Mutations in a minibinder against a Flavobacteriales signal peptide protein

The target is the SIGNAL peptide protein from Flavobacteriales bacterium, possibly a single domain of it.

Target sequence: MKKMKKLFALTIGLFFSLITLAQSESDVILGDWYNQEKDAIIKIYKEDGKYHGKITWMLNPLDKNGNPKTDPLNPDESMQSRSRMGMIIMYNFEYNSDNEWDNGNIYDPKSGNEYSGTMTLTSKNHLNLRGYVGIPLFGRTSNWSRKLD

Starting binder sequence: MKLRLIDSDGTKFKDIDGRDMELLAYFEAEDGKFDIAVAEDLDAEGDPDAPPVEVGVAKKTKNGKIVGNPENFELPVKDADAFIEALQ

Co-folded model of the target and the binder:
């Protein structure tokens, strides 16, 4: 006669429920976001437990010559011809707690600079993105707004 | 309110706008709720209406992160040492 461990199955079910709630909490940041200037949409997505953001729309997708924008200010010359549309500009953010995603990286193609980053949800449809170099206090925070259909 | 001096060694850094900066002092509040930093803009051109020393006060979250823009004010170089000493 097979022993059914109903307590074991119940314990596993509670464990999965807690994991699902934690993933839902950390996953509220997913989706499409306007940057503060509203000149780009960034899709925040999850890969291998970390959060990233890629450009999926730009108000001005062409350069002054009518060509699709690239990455001409990148300090690595071999990357300068890469497309700005679809570029990953935020990467490796880790959910901490309290609507906070930390330890991330930000690349700004308008300057070619890379920053350390933190994201915080201030409401369901607003986040603060803080970027800094070296000393966090001398960084800058911008407010992004969720794209609503 | 008590402040703890963390750094006063004149660490040079670039800020997010690419300015050459020198960290004159860094303080943490003992309760962990905010930090105070004093830094000189080394690229300043000596404009008396734009003092080159910046003082920033930034709140910290429960996780010890700075997520909002700090409150800032500026000082001339001649007042920076006295200000730093007053915080100690």
């Amino acid at each position: 006669m097979k022993k059914m461990k109903k307590l074991f199955a119940l314990t596993i079910g509670l464990f999965f429920s807690l994991i699902t709630l934690a993933q839902s909490e950390s996953d509220v940041i997913l989706g499409d976001w306007y940057n503060q200037e509203k000149d780009a949409i960034i899709k925040i997505y999850k890969e291998d437990g970390k959060y990233h953001g890629k450009i999926t729309w730009m108000l001005n997708p062409l350069d002054k010559n009518g060509n699709p924008k690239t990455d001409p200010l990148n300090p690595d010359e071999s990357m300068q011809s890469r497309s700005r549309m679809g570029m990953i500009i935020m990467y490796n953010f880790e959910y901490n707690s309290d609507n906070e995603w930390d330890n991330g990286n930000i690349y700004d193609p308008k300057s070619g600079n890379e920053y350390s980053g933190t994201m915080t949800l201030t409401s369901k449809n607003h986040l603060n993105l803080r970027g800094y170099v070296g000393i966090p206090l001398f960084g800058r925070t911008s407010n992004w707004s969720r794209k609503l259909d | 309110m008590k402040l703890r001096l963390i750094d006063s060694d004149g660490t040079k850094f670039k800020d997010i706008d690419g300015r050459d900066m020198e960290l004159l002092a860094y303080f943490e509040a003992e309760d962990g709720k905010f930090d105070i930093a004093v830094a000189e803009d080394l690229d300043a051109e000596g404009d008396p209406d734009a003092p080159p020393v910046e003082v920033g006060v930034a709140k910290k979250t429960k996780n010890g992160k700075i997520v909002g823009n700090p409150e800032n004010f500026e000082l001339p170089v001649k007042d920076a040492d006295a200000f730093i000493e007053a915080l100690q």

All structures and mutation effects here are inferred from computational predictions, and none is measured.

1. M21R changes a binder strand residue, Met21, that has no consistent contact with the target. The modelled interface deteriorates, and the mutation is dropped. Arg21 only grazes the target's Phe138, so the design probably brings a charge near a hydrophobic surface for little return.

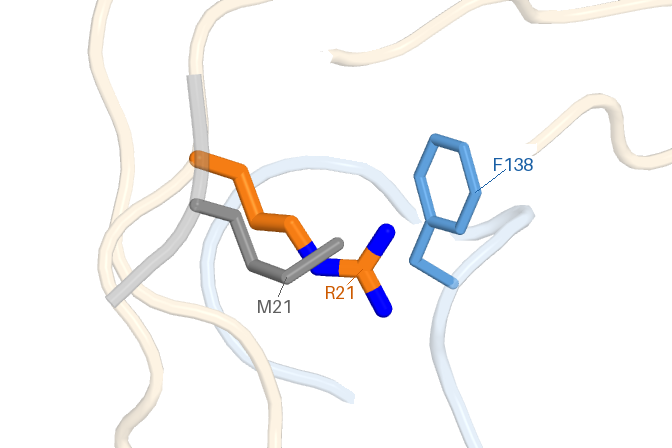
M21R near the target's Phe138, with the old side chain in gray, the new one in orange and target residues in blue. The close-ups each come from a single predicted structure, whose polar contacts are dashed; only those that persist from model to model count as bonds in the text.

2. G68D adds a side chain to binder loop residue Gly68, whose backbone hydrogen bonds to the target's Arg130. The predicted effect is positive, and this design becomes the parent sequence. Asp68 keeps that bond and adds one to the target's Asn128, while the binder's Asn69 gains a bond to Arg130. A short polar side chain seems to help anchor the loop against these target strands.

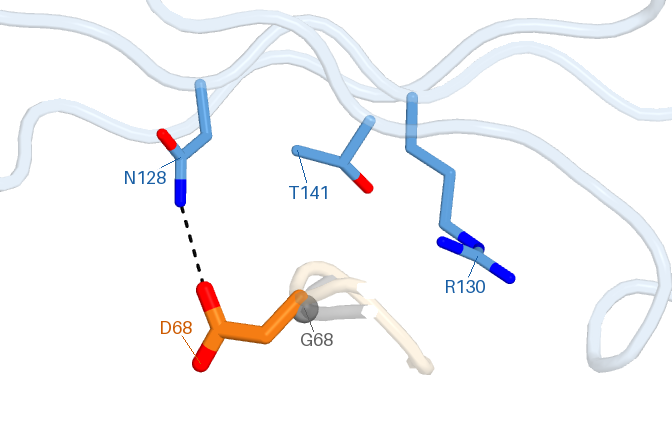
G68D with target residues Asn128, Arg130 and Thr141.

3. G56R replaces the binder's Gly56, a strand residue just within reach of the target's Leu137. The modelled interface deteriorates sharply, and the parent sequence stays. The binder has no reliable placement, so contacts cannot explain the result. The long cationic side chain may be hard to accommodate near the target's Arg130 in this sequence background.

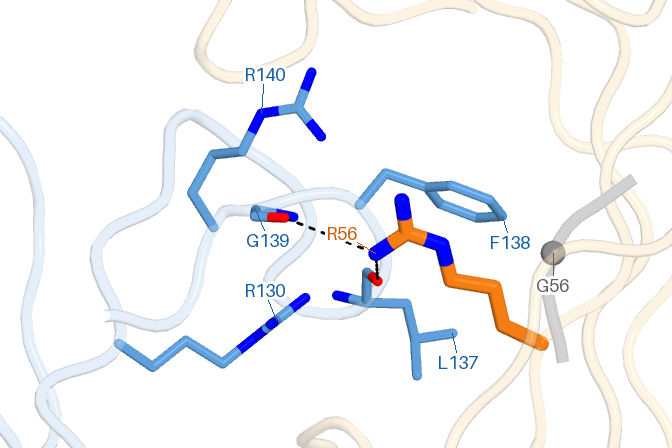
G56R with target residues Arg130, Leu137 and Phe138.

4. K65S shortens binder loop residue Lys65, which lies against the target's Glu100 and Asp102. The predicted effect is neutral, and Lys65 is retained. Ser65 trades that packing for a hydrogen bond to Glu100, suggesting that a positive charge is dispensable here despite the acidic neighbors.

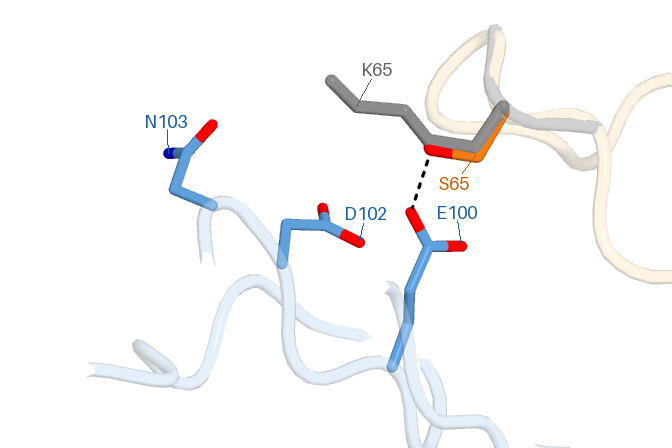
K65S with target residues Glu100, Asp102 and Asn103.

5. D35L, V67Q and D68E come together. The binder's strand residue Asp35 brushes the target's Leu137. In the binder loop, Val67 rests on the target's Thr120 and bonds through its backbone to Thr141, and Asp68 bonds to the target's Asn128 and Arg130. The predicted effect is strongly negative, and none is kept. Leu35 now contacts Leu137 and Gln67 preserves valine's contacts, but Glu68 loses Asn128 and the binder's Asn69 loses its bond to Arg130. Glutamate may be too long for this site, though its effect is not isolated.

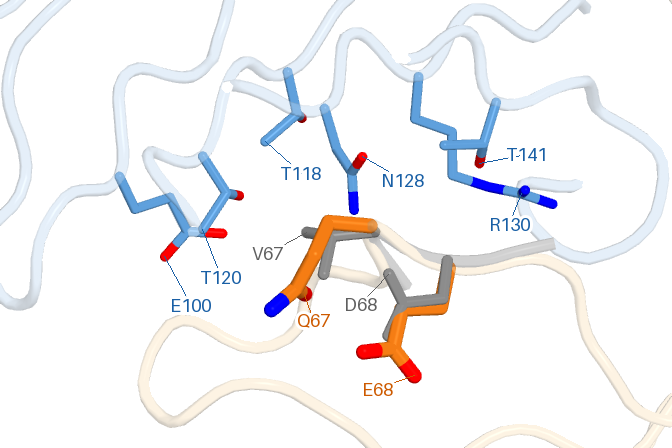
V67Q and D68E with target residues Thr120, Asn128, Arg130 and Thr141.

6. N63D alters binder loop residue Asn63, which sits against the target's Asn96 and Glu100 and hydrogen bonds to Ser97 and Glu100. The modelled interface deteriorates severely, so Asn63 stays. No dependable binding arrangement emerges. Aspartate has nearly the same shape, but it lacks the amide's hydrogen bond donor and would probably be repelled by Glu100.

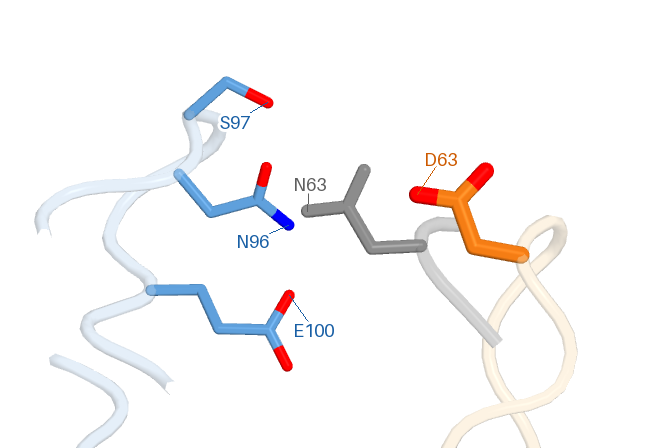
N63D with target residues Asn96, Ser97 and Glu100.

7. A37V enlarges the binder's Ala37, a strand residue touching the target's Leu137 and Phe138. The predicted effect is strongly negative, and the mutation is discarded. Val37 touches the same residues, so the contacts offer no clear explanation. The space may simply suit a methyl group better than anything bulkier.

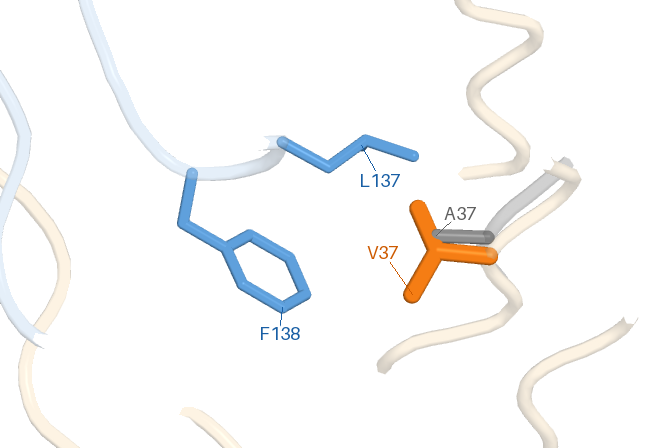
A37V with target residues Leu137 and Phe138.

8. D15N neutralizes the binder's Asp15, a strand residue in marginal contact with the target's Phe138. The modelled interface deteriorates greatly, leaving the parent sequence unchanged. The binder docks differently, and Asn15 has no consistent target partner. Losing such a faint contact hardly accounts for this, so the aspartate may act indirectly, perhaps by shaping the adjacent binder loop.

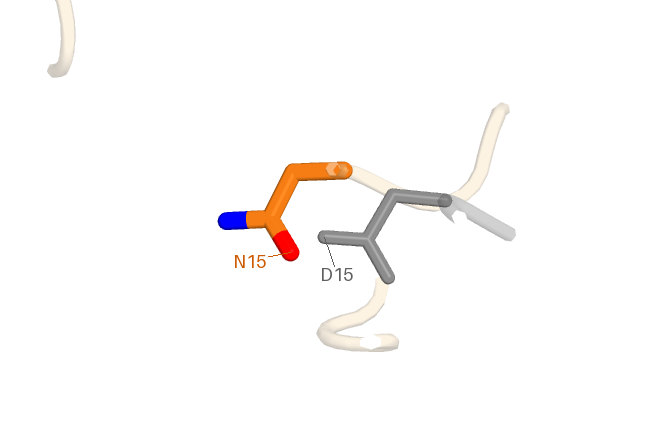
D15N, with the old binder laid onto the new pose and no target residue close enough to draw.

9. A37P, A58D and T61N are combined. On the binder's strands, Ala37 touches the target's Leu137 and Phe138, and Ala58 touches Leu137. Binder loop residue Thr61 hydrogen bonds to the target's Glu100. The predicted effect is heavily negative, and all three are dropped. Pro37 and Asn61 keep the old contacts, but Asp58 only skims the target's Leu137 and Arg130. Some contacts appear elsewhere, while the binder's Asn63, Lys65 and Ile66 each lose packing. A proline within a strand and a charge beside leucine are both plausible causes.

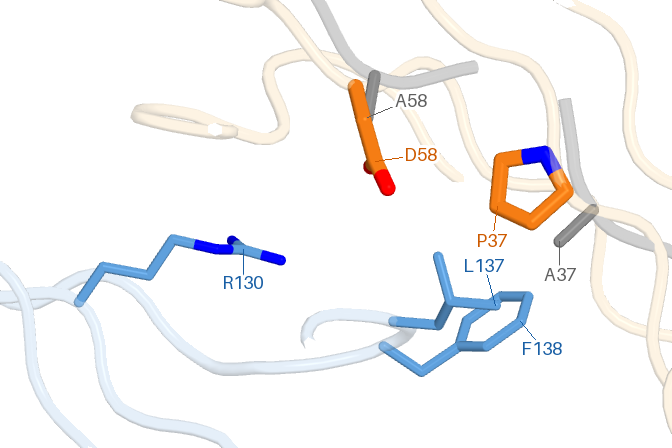
A37P and A58D with target residues Arg130, Leu137 and Phe138.

10. N69R lengthens binder loop residue Asn69, which hydrogen bonds to the target's Arg130 and to the backbone of Thr141, against which it also rests. The modelled interface improves, giving a new parent sequence. Arg69 keeps the Thr141 contacts and reaches the target's Gln36 with a hydrogen bond. Binder positions 68 and 69 lose their bonds to Arg130, but the binder's Lys65 and Val67 settle against the target's Thr118, and Val67 also meets Met119. The longer reach and reseated loop probably outweigh the losses.

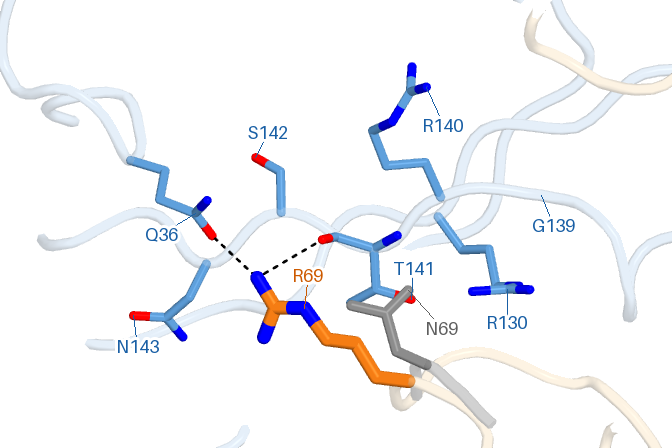
N69R with target residues Gln36, Arg130 and Thr141.

11. D15L puts a hydrophobic residue in place of the binder's Asp15, still at the fringe of the target's Phe138. The predicted effect is strongly negative, so aspartate remains. Leu15 does lie against Phe138, and the binder loop gains backbone bonds to the target's Arg130, but it loses its contacts with Thr118 and Met119. Since asparagine also fares badly, the negative charge at position 15 may matter more than direct packing.

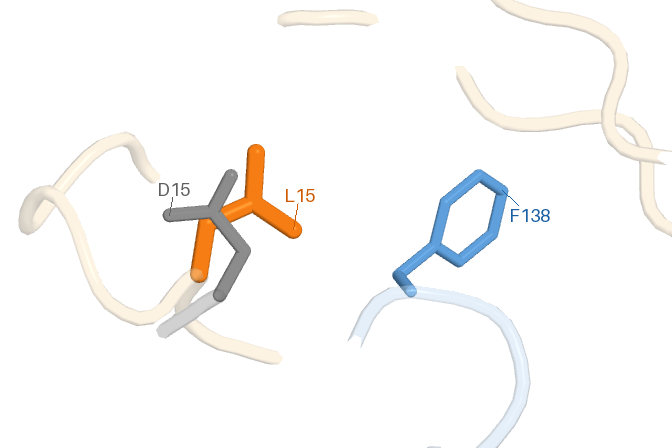
D15L with the target's Phe138.

12. F13L, L23M and R69K are made together. On the binder's strands, Phe13 covers the target's Ile135 and Phe138, and Leu23 lightly touches both. The binder's Arg69 bonds to the target's Gln36 and Thr141. The modelled interface deteriorates, and the parent sequence is retained. Leu13 and Met23 contact Phe138 but not Ile135, and Lys69 loses arginine's hydrogen bonds. New contacts from the binder's Ile16 and Tyr26 apparently do not compensate. Lysine may be a poor substitute for the branched guanidinium group, but the smaller residue at 13 could also contribute.

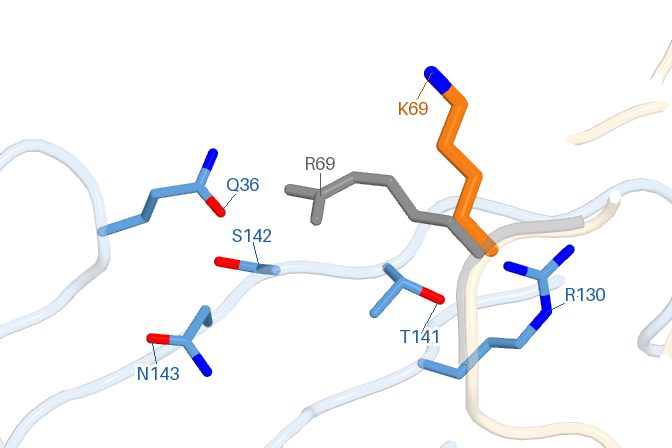
R69K with target residues Gln36, Arg130 and Thr141.

13. I16Y, G56R and L75M are introduced at once. Binder loop residue Ile16 nestles against the target's Tyr115, Gly131, Gly139 and Arg140. On the binder's strands, Gly56 brushes the target's Leu137, and Leu75 has no regular target contact. The predicted effect is positive, and all three enter the parent sequence.

Tyr16 keeps isoleucine's partners, and its backbone now bonds to Tyr115 and to the backbone of the target's Phe138. Arg56 lies along Leu137 and Phe138 and bonds to the Leu137 backbone, despite the like charge of the target's Arg130 nearby. Met75 stays off the interface, while the binder's Met21 and Pro70 gain contacts with Phe138 and Leu137, respectively. A fuller grip on this target loop is the likely benefit. No single mutation can be credited, and the contrast with design 3 suggests that Arg56 depends on the surrounding sequence.

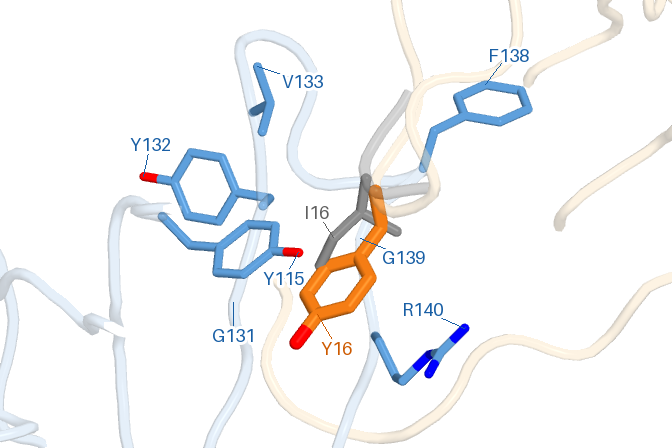
I16Y with target residues Tyr115, Gly131, Phe138, Gly139 and Arg140.

14. R56Q, N63D and R69S change three hydrogen-bonding binder residues. Arg56 bonds to the target's Leu137, Asn63 to its Ser97 and Glu100, and Arg69 to its Gln36 and Thr141. The modelled interface deteriorates sharply, and none is carried forward. All those bonds disappear, although Gln56 still contacts the target's Leu137 and Phe138. Asp63 bonds to the target's Asn96 but sits near the like-charged Glu100, supporting the repulsion proposed in design 6. A new salt bridge from the binder's Lys62 to the target's Asp98 does not appear to offset these changes.

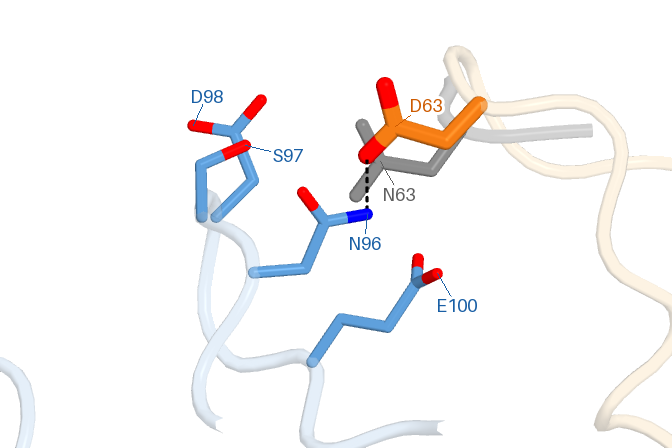
N63D with target residues Asn96, Ser97, Asp98 and Glu100.

15. N63Y places an aromatic ring at the binder's Asn63, which contacts the target's Asn96 and bonds to Ser97 and Glu100. The predicted effect is negative, and asparagine is kept. Tyr63 lies against all three and still bonds to Ser97, but no longer to Glu100. Aspartate also lacks that bond, so donating to Glu100 seems more useful than covering extra surface.

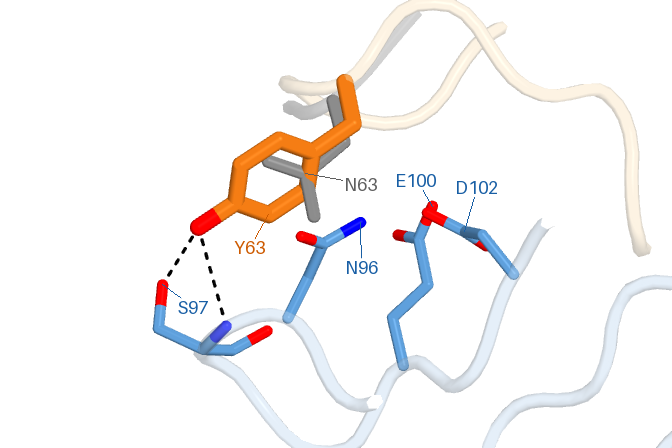
N63Y with target residues Asn96, Ser97, Glu100 and Asp102, the old binder laid onto the new pose.

16. V57E introduces a charge at the binder's Val57, a strand residue in slight contact with the target's Leu137. The modelled interface deteriorates greatly, and the parent sequence stands. The complex cannot be modelled with confidence, leaving the cause uncertain. Valine favors strands and may support the binder's fold in a way glutamate cannot.

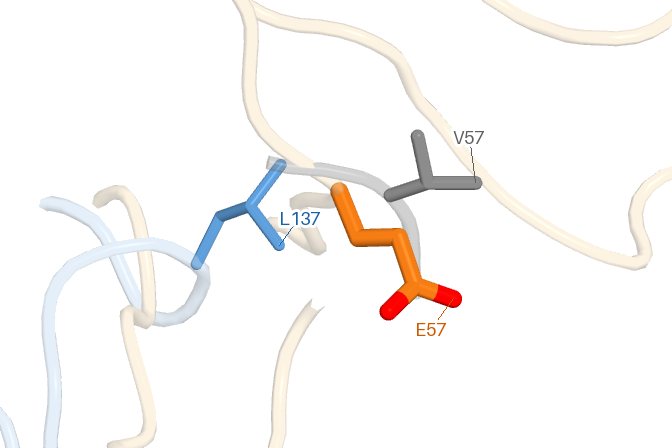
V57E with the target's Leu137, the variant laid onto the earlier design's pose.

17. K62Q removes the charge from binder loop residue Lys62, which only just reaches the target's Asp98. The modelled interface is essentially unchanged, and Lys62 stays. Gln62 makes the same faint contact, so this position probably contributes little.

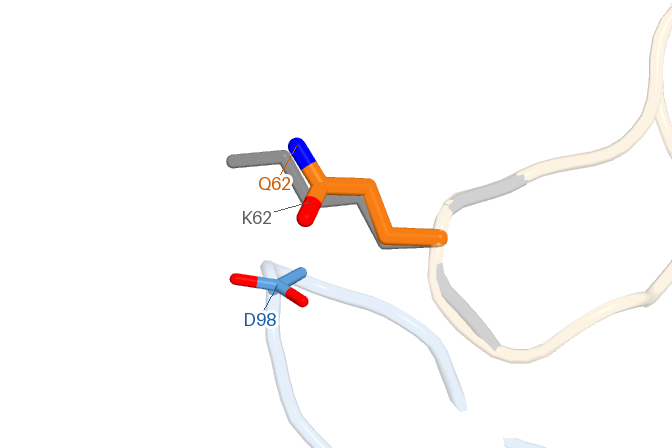
K62Q with the target's Asp98.

18. R56L, K65L and D68E are combined. The binder's Arg56 engages the target's Leu137 and Phe138, Lys65 rests against its Glu100, Asp102 and Thr118, and Asp68 bonds to its Asn128. The predicted effect is strongly negative, and the mutations are discarded. The binder's placement is too uncertain to assign contacts. Leucine side chains cannot hydrogen bond, and Glu68 also features in the deterioration of design 5, but these possible causes cannot be separated.

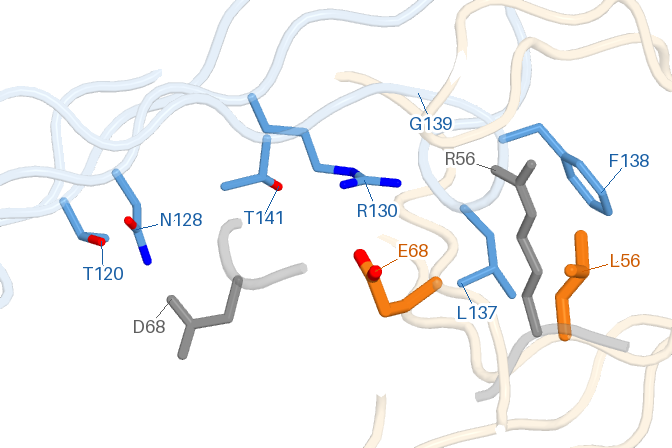
D68E and R56L with target residues Asn128, Arg130, Leu137 and Phe138, the variant laid onto the earlier design's pose.

The best overall is design 13, which carries I16Y, G56R, G68D, N69R and L75M. Its modelled interface is confidently predicted and greatly improved over the start.

Final binder sequence: MKLRLIDSDGTKFKDYDGRDMELLAYFEAEDGKFDIAVAEDLDAEGDPDAPPVEVRVAKKTKNGKIVDRPENFEMPVKDADAFIEALQ

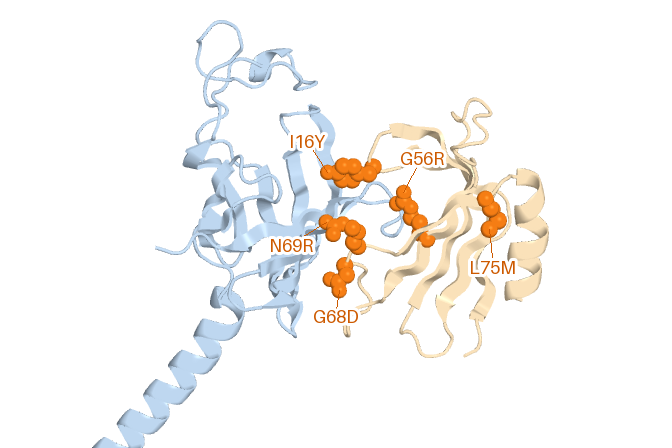
The final complex, with the target in pale blue, the binder in pale orange and side chains that differ from the start as orange spheres.

The predictions favor a binder that surrounds the target's hydrophobic loop at Ile135, Leu137 and Phe138. The binder's Phe13, Met21, Tyr26, Ala37, Ala39, Ile66 and Pro70 supply the packing, and position 37 appears to need a small side chain. Beside this patch, the binder's Tyr16 lies against the target's Tyr115 and Arg140, and Asp17 forms a salt bridge to Arg140. Arg56 adds packing and a hydrogen bond, but is favored only in the background that includes Tyr16 and Met75.

Along the target's strands, the predictions favor precisely placed polar groups on the binder: a neutral amide at 63 for Ser97 and Glu100, a short aspartate at 68 for Asn128, and a long arginine at 69 for Gln36 and Thr141. The binder's Thr61 and Val67 add bonds to Glu100 and Thr141, respectively, while positions 62 and 65 each tolerate a neutral polar replacement.

They disfavor an acid at binder position 63, arginine at 21, glutamate at 57 and, less certainly, glutamate at 68. They also favor keeping the binder's Asp15 and Val57, whose slight contact with the target understates their apparent importance.